Side-chain replacements in a nanobody designed against a DUF4242 domain-containing protein

The target was a DUF4242 domain-containing protein from a Dehalococcoidia bacterium.

Target sequence: MPLYRIRRDVGEISQEDLDAASFRAIVCAPQFPGLKWVRSYWDRFGGRLDCIYEAVNAEQLEEHARVSRIPCDEVSEVTEMLPDTYLHG

Starting nanobody (VHH), numbered sequentially rather than by an antibody scheme: QVQLVESGGGLVQAGGSLRLSCAASGSIGGNSVRGWYRQAPGKQRELVAAIDSSDIKDYADSVKGRFTISRDNAKNTVYLQMNSLKPGDTAVYYCNLFEFRNHRFDAYWGQGTQVTVSS

Modelled complex:
């Protein structure tokens, strides 16, 4: 399953509003087969979220964001890099 | 494991009401979301209503004001009260449980109950 990074410009969002947005993302996900929230990174000071998802394509993530009423400012296909891949035993 | 059993579906005239029940067997973790989804023939499954462990609720725009989700923890059951039913509400209704623990996401689905609204 392809992996995507979504940049969301959320500005000065409260924890309460972020929790509500996360709830909507979870409950709207079953409408999109193959879509799976992996993790997110919240830059509180910069007002940005970076969300990592598995999805069949970028259009699926754009539609999920629209249905969930969550910002979707950029969607890029990415490849995960982990230190363990580069370690030798 | 958790098993989910829906009941309360059926045939009803437009404007009528139905109450769906979803009983869960087994233990449900504290970080969970329970909900109702529906699917009409040839269409994608869509959210109807969801409730989390803190009673935060979300509804599809098409059912707001007509449908109410509620929970009875003693019976380990969630309900969907459906009022002012319309022919467009005709679908198979599935209850669902999302359970989050140890960085894992487990989903459980009921078998579905048919709701048919006649004009």
């Amino acid at each position: 399953m392809p992996l995507y990074r979504i940049r969301r410009d959320v500005g000065e969002i409260s924890q309460e509003d972020l929790d509500a947005a996360s709830f909507r993302a979870i409950v709207c996900a079953p409408q999109f087969p193959g879509l799976k929230w992996v993790r997110s990174y919240w830059d509180r000071f910069g007002g940005r979220l970076d969300c990592i998802y598995e999805a069949v394509n970028a259009e699926q993530l754009e539609e999920h964001a629209r249905v969930s009423r969550i910002p979707c400012d950029e969607v890029s296909e990415v490849t995960e890099m982990l230190p363990d891949t580069y370690l030798h035993g | 494991q958790v098993q989910l059993v829906e009941s309360g579906g059926g045939l009803v005239q437009a404007g009528g009401s139905l109450r769906l029940s979803c009983a869960a067997s087994g233990s449900i973790g504290g970080n969970s979301v329970r909900g109702w989804y529906r699917q009409a023939p040839g269409k994608q499954r869509e959210l109807v209503a969801a409730i989390d462990s803190s009673d935060i609720k979300d509804y599809a725009d098409s059912v707001k004001g007509r449908f109410t989700i509620s929970r009875d923890n003693a019976k380990n059951t969630v309900y969907l009260q459906m009022n002012s039913l319309k022919p467009g509400d005709t679908a198979v209704y599935y209850c669902n449980l999302f359970e989050f623990r140890n960085h894992r996401f487990d989903a459980y689905w009921g078998q579905g109950t048919q709701v048919t609204v006649s004009s």

All structures and effects on binding described here were predicted by computation, and none was measured in the laboratory.

Round 1. The replacement A50I put a larger, branched side chain into CDR2 of the starting nanobody, which had no reliably modelled position on the target and hence no assignable contacts for Ala50. The variant scored below the starting design and was dropped. Its placement was also uncertain, so contacts could not explain the result.

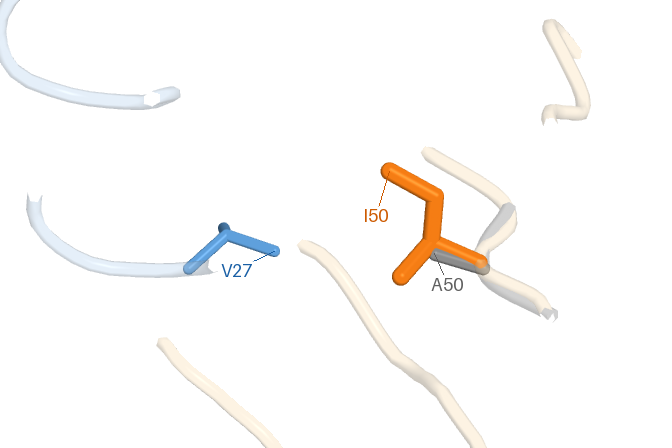
A50I near target Val27, with the earlier binder overlaid on the new pose, the old side chain in gray, the new in orange and the target residue in blue. Only one of the repeated predictions is pictured each time, with dashes for its possible hydrogen bonds; the text goes by what most predictions agree on, which may be fewer bonds.

Round 2. A50V made a smaller addition to the same alanine, whose partners remained unknown. Predicted affinity decreased, and the starting design stayed the current lead. Again no dependable binding mode emerged, although the two results together suggested that a β-branched side chain suited position 50 poorly.

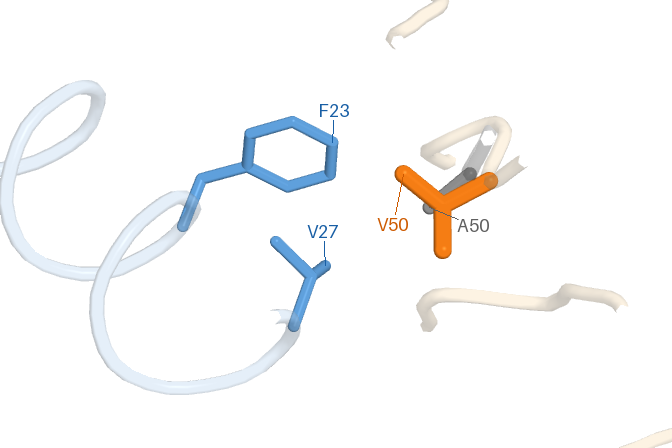
A50V with target Phe23 and Val27.

Round 3. V33I added a carbon to Val33 in CDR1, which likewise had no assignable contacts. This variant was predicted to bind more tightly and became the current lead. The complex could now be modelled with confidence, with Ile33 resting against Phe23, Ile26 and Val27 on a target helix. The longer side chain probably reached this hydrophobic patch better than valine could.

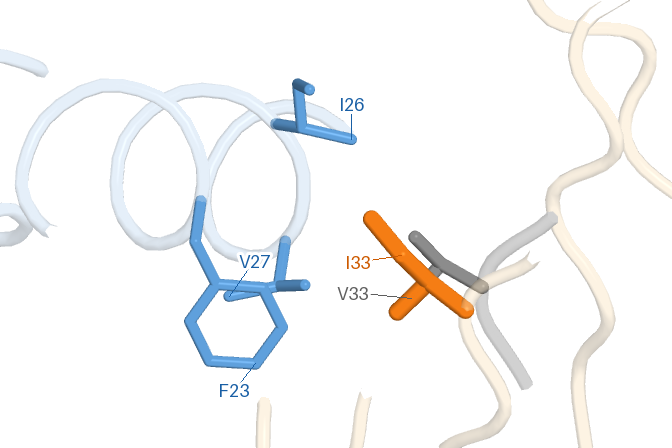
V33I with target Phe23, Ile26 and Val27.

Round 4. D58E lengthened an acidic side chain in CDR2, where Asp58 lay against target Phe23 and Arg24 and formed a salt bridge with Arg69 in a target loop. Predicted affinity increased greatly, and the replacement was carried forward. Glu58 kept the same partners, while the binder's Ile33 lost contact with target Val27. The contacts alone did not explain so large a gain, but the extra methylene may have let the carboxylate meet Arg69 with better geometry.

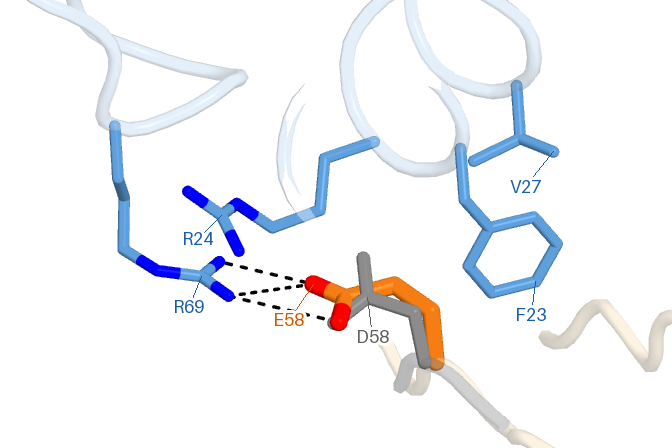
D58E with target Phe23, Arg24, Val27 and Arg69.

Round 5. I56E in CDR2 and F105L in CDR3 were made together. Ile56 had packed against target Phe23, and Phe105 against target Ile26. The pair scored above the current lead, and both were kept. Leu105 still met Ile26, whereas Glu56 only grazed Phe23. Elsewhere, binder Glu58 gained contact with target Val27, and binder Phe100 with target Ile26. The loops may have settled more closely around the helix, but neither replacement could be credited separately.

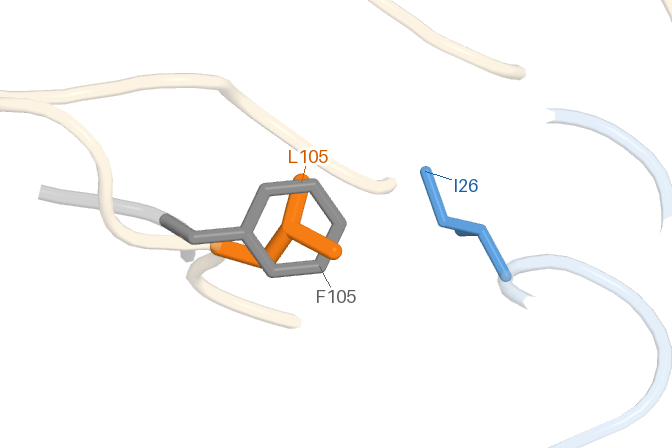
F105L with target Ile26.

Round 6. K57I was combined with E58Y in CDR2. Lys57 had only brushed target Phe23, while Glu58 contacted Phe23, Arg24 and Val27 and paired with Arg69. The variant was expected to be a weaker binder and was set aside. Ile57 remained peripheral. Tyr58 lay against target Phe23, Arg24, Val27, Cys28 and Arg69 and hydrogen-bonded to the backbone of Val67. Binder Leu47 also gained target Cys28 and Gln31, and binder Glu56 closed on Phe23. The broader packing apparently did not make up for the lost salt bridge.

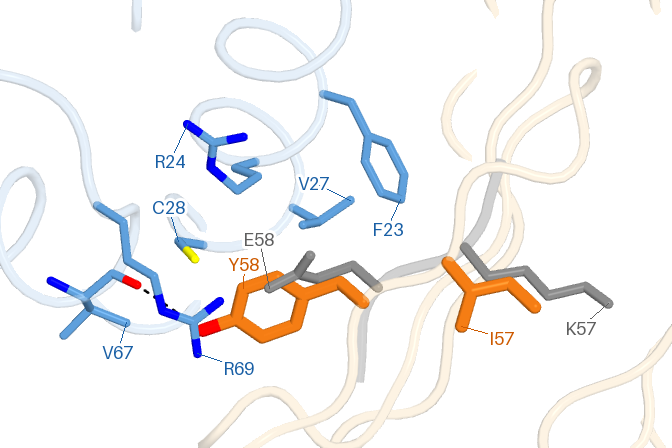
E58Y and K57I with target Phe23, Arg24, Val27, Cys28, Val67 and Arg69.

Round 7. E58Y was then made alone, exchanging the glutamate that paired with target Arg69 for a neutral aromatic residue. It too scored below the current lead. Tyr58 touched target Phe23 and Arg24 and bonded to the Val67 backbone, but did not retain the Val27 contact, and binder Phe100 came away from target Ile26. Binder Asp61 took up a salt bridge with Arg69, which suggested that a charge pair from another position was no substitute for the combined charge and fit of Glu58.

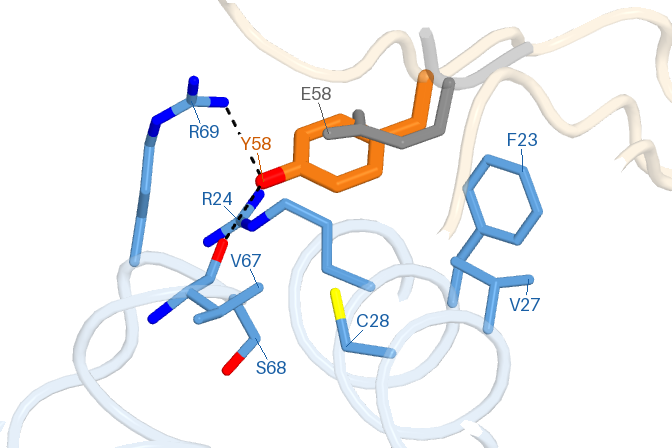
E58Y with target residues including Phe23, Arg24, Val27, Val67 and Arg69.

Round 8. I33L moved the branch point of the CDR1 side chain that sat against target Phe23 and Ile26. The variant was predicted to bind far more weakly, so Ile33 stayed. Leu33 touched the same residues, but binder Glu58 lost target Val27 and binder Phe100 lost target Ile26. Since both valine and leucine fared worse than isoleucine, this site appeared to need a particular length and shape as well as hydrophobicity.

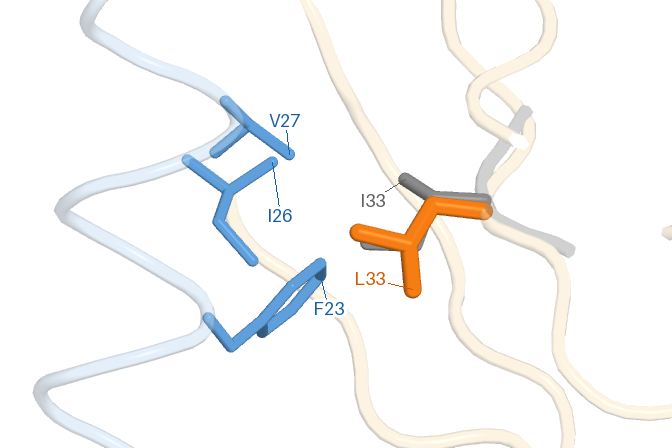
I33L with target Phe23, Ile26 and Val27.

Round 9. K57I by itself removed the positive charge of Lys57, which made only glancing contact with target Phe23. Predicted affinity was essentially unchanged, and the current lead was retained. Ile57 was just as marginal to the interface, supporting the view that the tyrosine had caused the decline in round 6.

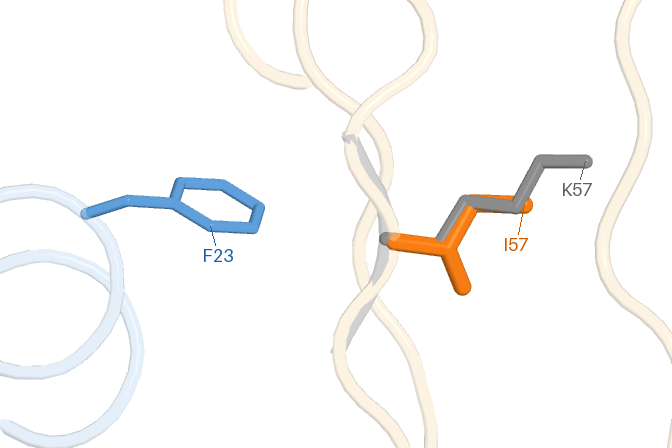
K57I with target Phe23.

Round 10. K57I was next paired with D106F in CDR3. Lys57 lay at the fringe of target Phe23, and Asp106 had no consistent target partner. The variant scored about level with the current lead and was not adopted. Ile57 skimmed Phe23, and Phe106 found no lasting contact, so the added hydrophobic surface probably had little to bury itself against.

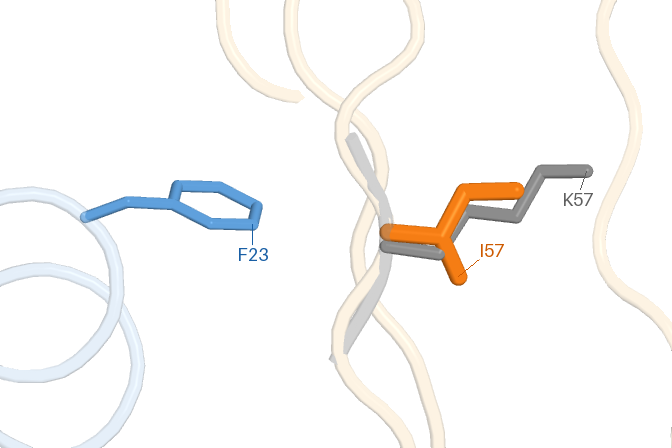
The K57I replacement of this pair, beside target Phe23.

Round 11. G30S gave a small polar side chain to Gly30, a CDR1 residue that did not regularly meet the target. By the model, the variant was about as likely to bind as the current lead, and glycine was kept. Ser30 also stayed out of the interface, and the backbone freedom of glycine seemed unimportant here.

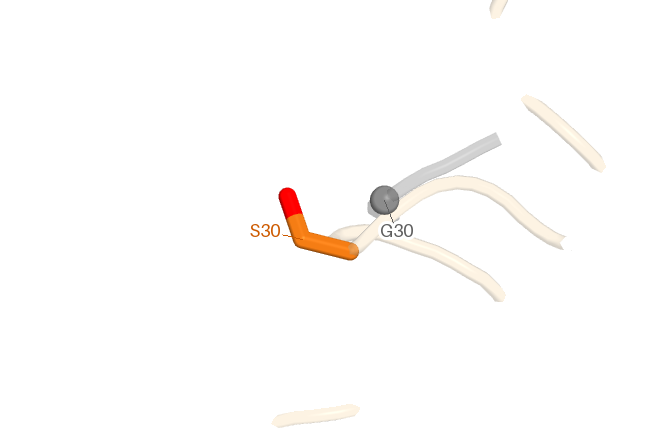
G30S, with no target residue close enough to be drawn.

Round 12. N102G removed the amide side chain of Asn102 in CDR3, which had no persistent contact with the target. The prediction hardly moved, leaving the current lead in place. Gly102 made no stable contact either, consistent with a loop position that contributed little to recognition.

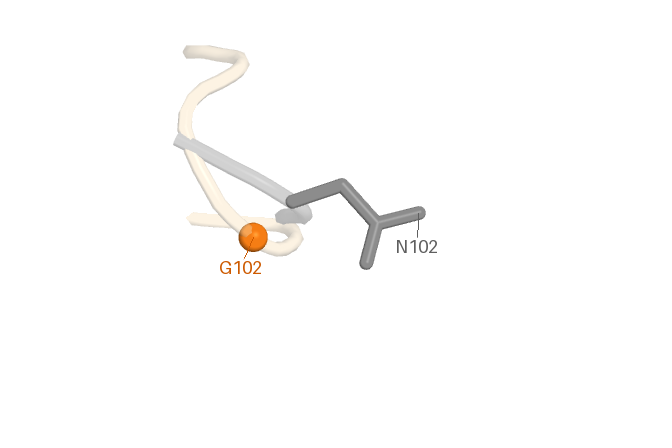
N102G, with no target residue within drawing range.

Round 13. D52Y placed a large aromatic ring in CDR2, where the short Asp52 rested against target Phe23. Predicted affinity decreased sharply, and the replacement was discarded. Tyr52 still contacted Phe23, and binder Ile33 regained target Val27. However, binder Ala50 and Glu58 both lost Phe23, and Glu58 also lost Val27. The ring probably crowded Phe23 away from its other partners, although loss of the negative charge may have contributed.

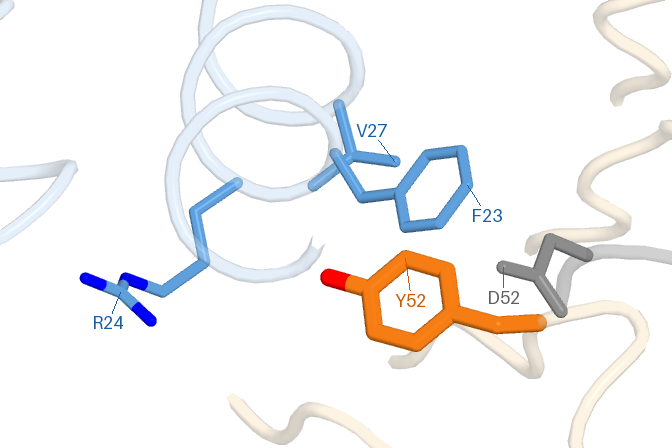
D52Y with target Phe23, Arg24 and Val27.

Round 14. A50Y and I51D altered adjacent CDR2 residues. Ala50 had nestled against target Phe23 and Val27, whereas Ile51 scarcely reached Phe23. The variant scored far below the current lead and was rejected. It could no longer be placed reliably on the target. Tyrosine may have overfilled the space at position 50, in keeping with rounds 1 and 2, but a charge at position 51, which usually faces the nanobody core, could also have been responsible.

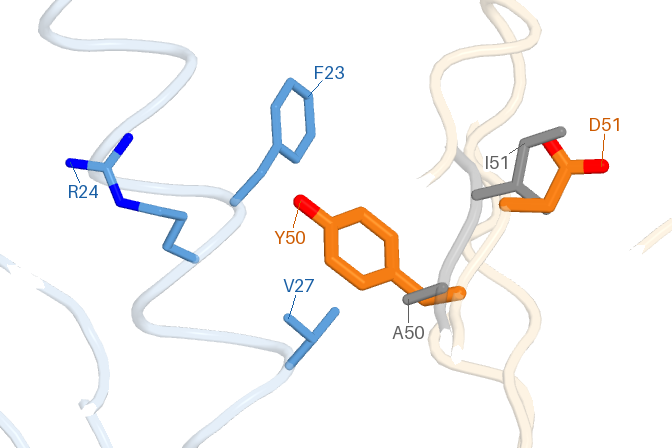
A50Y and I51D with target Phe23, Arg24 and Val27.

Round 15. I51T made Ile51, with its minimal contact to target Phe23, smaller and more polar while preserving its β-branch. The variant was expected to bind about as well as the current lead, which was kept. Thr51 remained on the margin of Phe23, while binder Glu56 came to pack against that ring. Position 51 thus tolerated a modest neutral replacement, though this did not settle the role of aspartate in round 14.

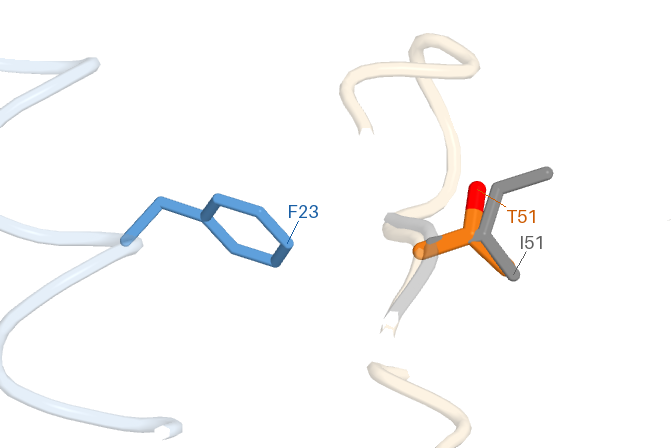
I51T with target Phe23.

Round 16. E56W introduced an indole ring in place of Glu56, which lightly touched target Phe23 from CDR2. By the model, this variant was much less likely to bind, and Glu56 was retained. No trustworthy pose remained from which to read contacts. Both isoleucine and glutamate had allowed a well-defined complex, so the bulk of tryptophan was a more plausible cause than its hydrophobicity.

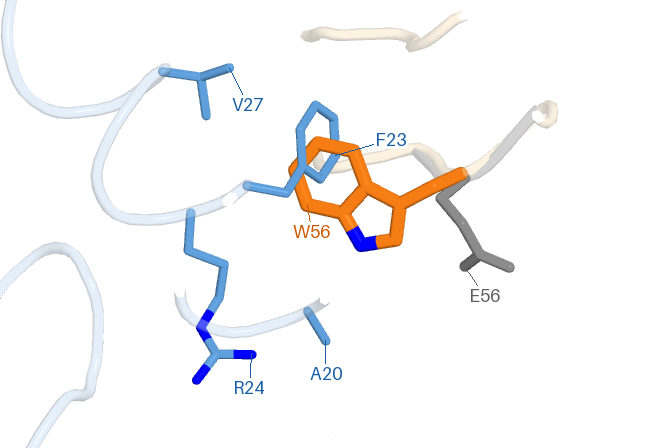
E56W overlaid on the earlier design's pose, with target Ala20, Phe23, Arg24 and Val27.

Round 17. K57M exchanged Lys57, at the edge of target Phe23, for a flexible but uncharged residue. Predicted affinity stayed about the same, and the replacement was not carried forward. Met57 engaged Phe23 as faintly as lysine and isoleucine had, suggesting that neither charge nor branching mattered much at this position.

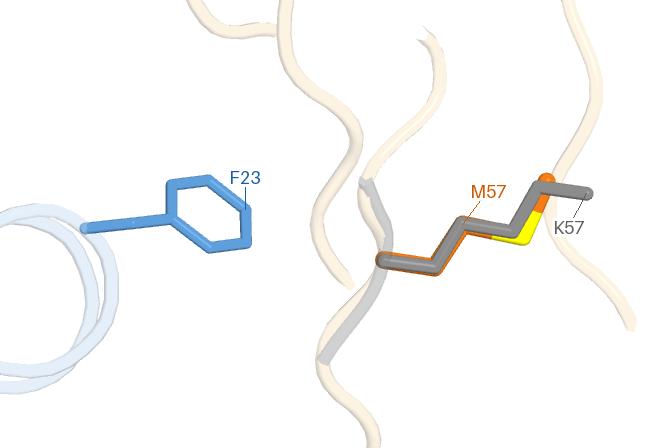
K57M with target Phe23.

Round 18. D52N and E58T neutralized two acidic CDR2 residues. Asp52 had contacted target Phe23, and Glu58 had spanned Phe23, Arg24 and Val27 while pairing with Arg69. The variant was predicted to bind more weakly, and the current lead stood. Asn52 kept Phe23, but Thr58 touched only that residue. Binder Asp61 again paired with target Arg69, while framework Gln44 lost its packing and backbone hydrogen bond with target Gln31. The short, neutral threonine was a likely cause, although the two replacements were not tested apart.

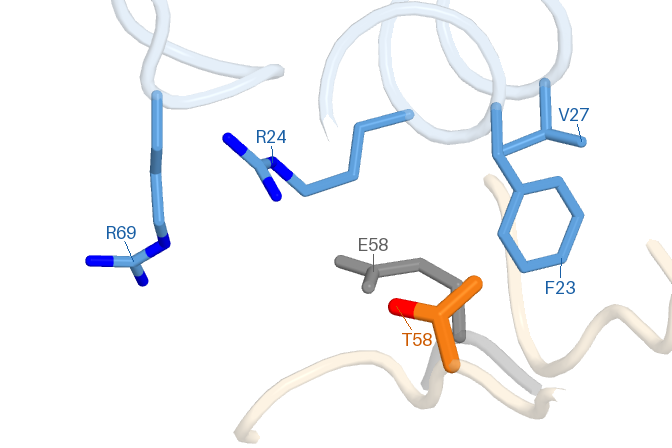
E58T with target Phe23, Arg24, Val27 and Arg69.

The best design overall came from round 5 and carried V33I, I56E, D58E and F105L. It had a confidently modelled interface and was expected to be a far stronger binder than the starting nanobody.

Final sequence: QVQLVESGGGLVQAGGSLRLSCAASGSIGGNSIRGWYRQAPGKQRELVAAIDSSDEKEYADSVKGRFTISRDNAKNTVYLQMNSLKPGDTAVYYCNLFEFRNHRLDAYWGQGTQVTVSS

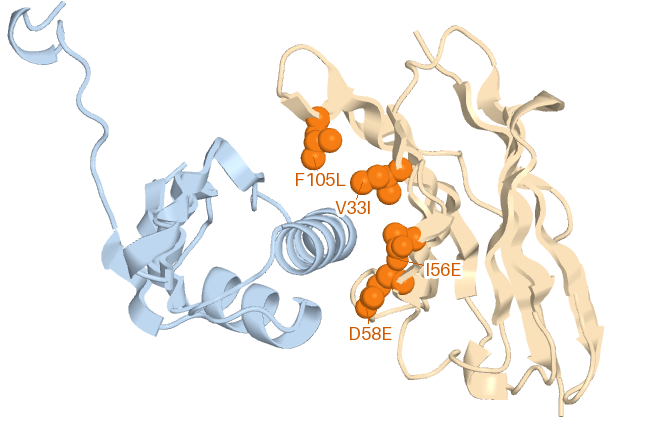
The final complex, with the target in pale blue, the binder in pale orange and the side chains that differ from the start as orange spheres.

Taken together, the predictions favored a binder that fitted closely around the target's helical patch of Phe23, Ile26, Val27 and Pro30 and offered an acidic group to Arg69. In the best design, binder Ile33, Ala50, Asp52 and Glu58 surrounded Phe23, while the hydrophobic CDR3 residues Phe98, Phe100 and Leu105 covered Ile26, with Phe98 also reaching Pro30. Framework residues, which were never varied, completed the surface. Tyr37 lay against target Val27 and Pro30, Leu47 against Val27 and Trp109 against Pro30, and Tyr37 and Gln44 hydrogen-bonded to the target backbone at Val27 and Gln31, respectively.

The clearest predicted preferences in the binder were isoleucine at 33, over valine or leucine, and glutamate at 58, which offered both reach and negative charge. Small residues were favored beside target Phe23, namely alanine at 50 and aspartate rather than tyrosine at 52. Glu56 and Leu105 were supported as a pair, and the replacements tried at 30, 57, 102 and 106 made little difference. The predictions argued against added bulk at 50, large aromatic rings at 52 or 56, and giving up the Glu58 salt bridge, even in exchange for more extensive packing.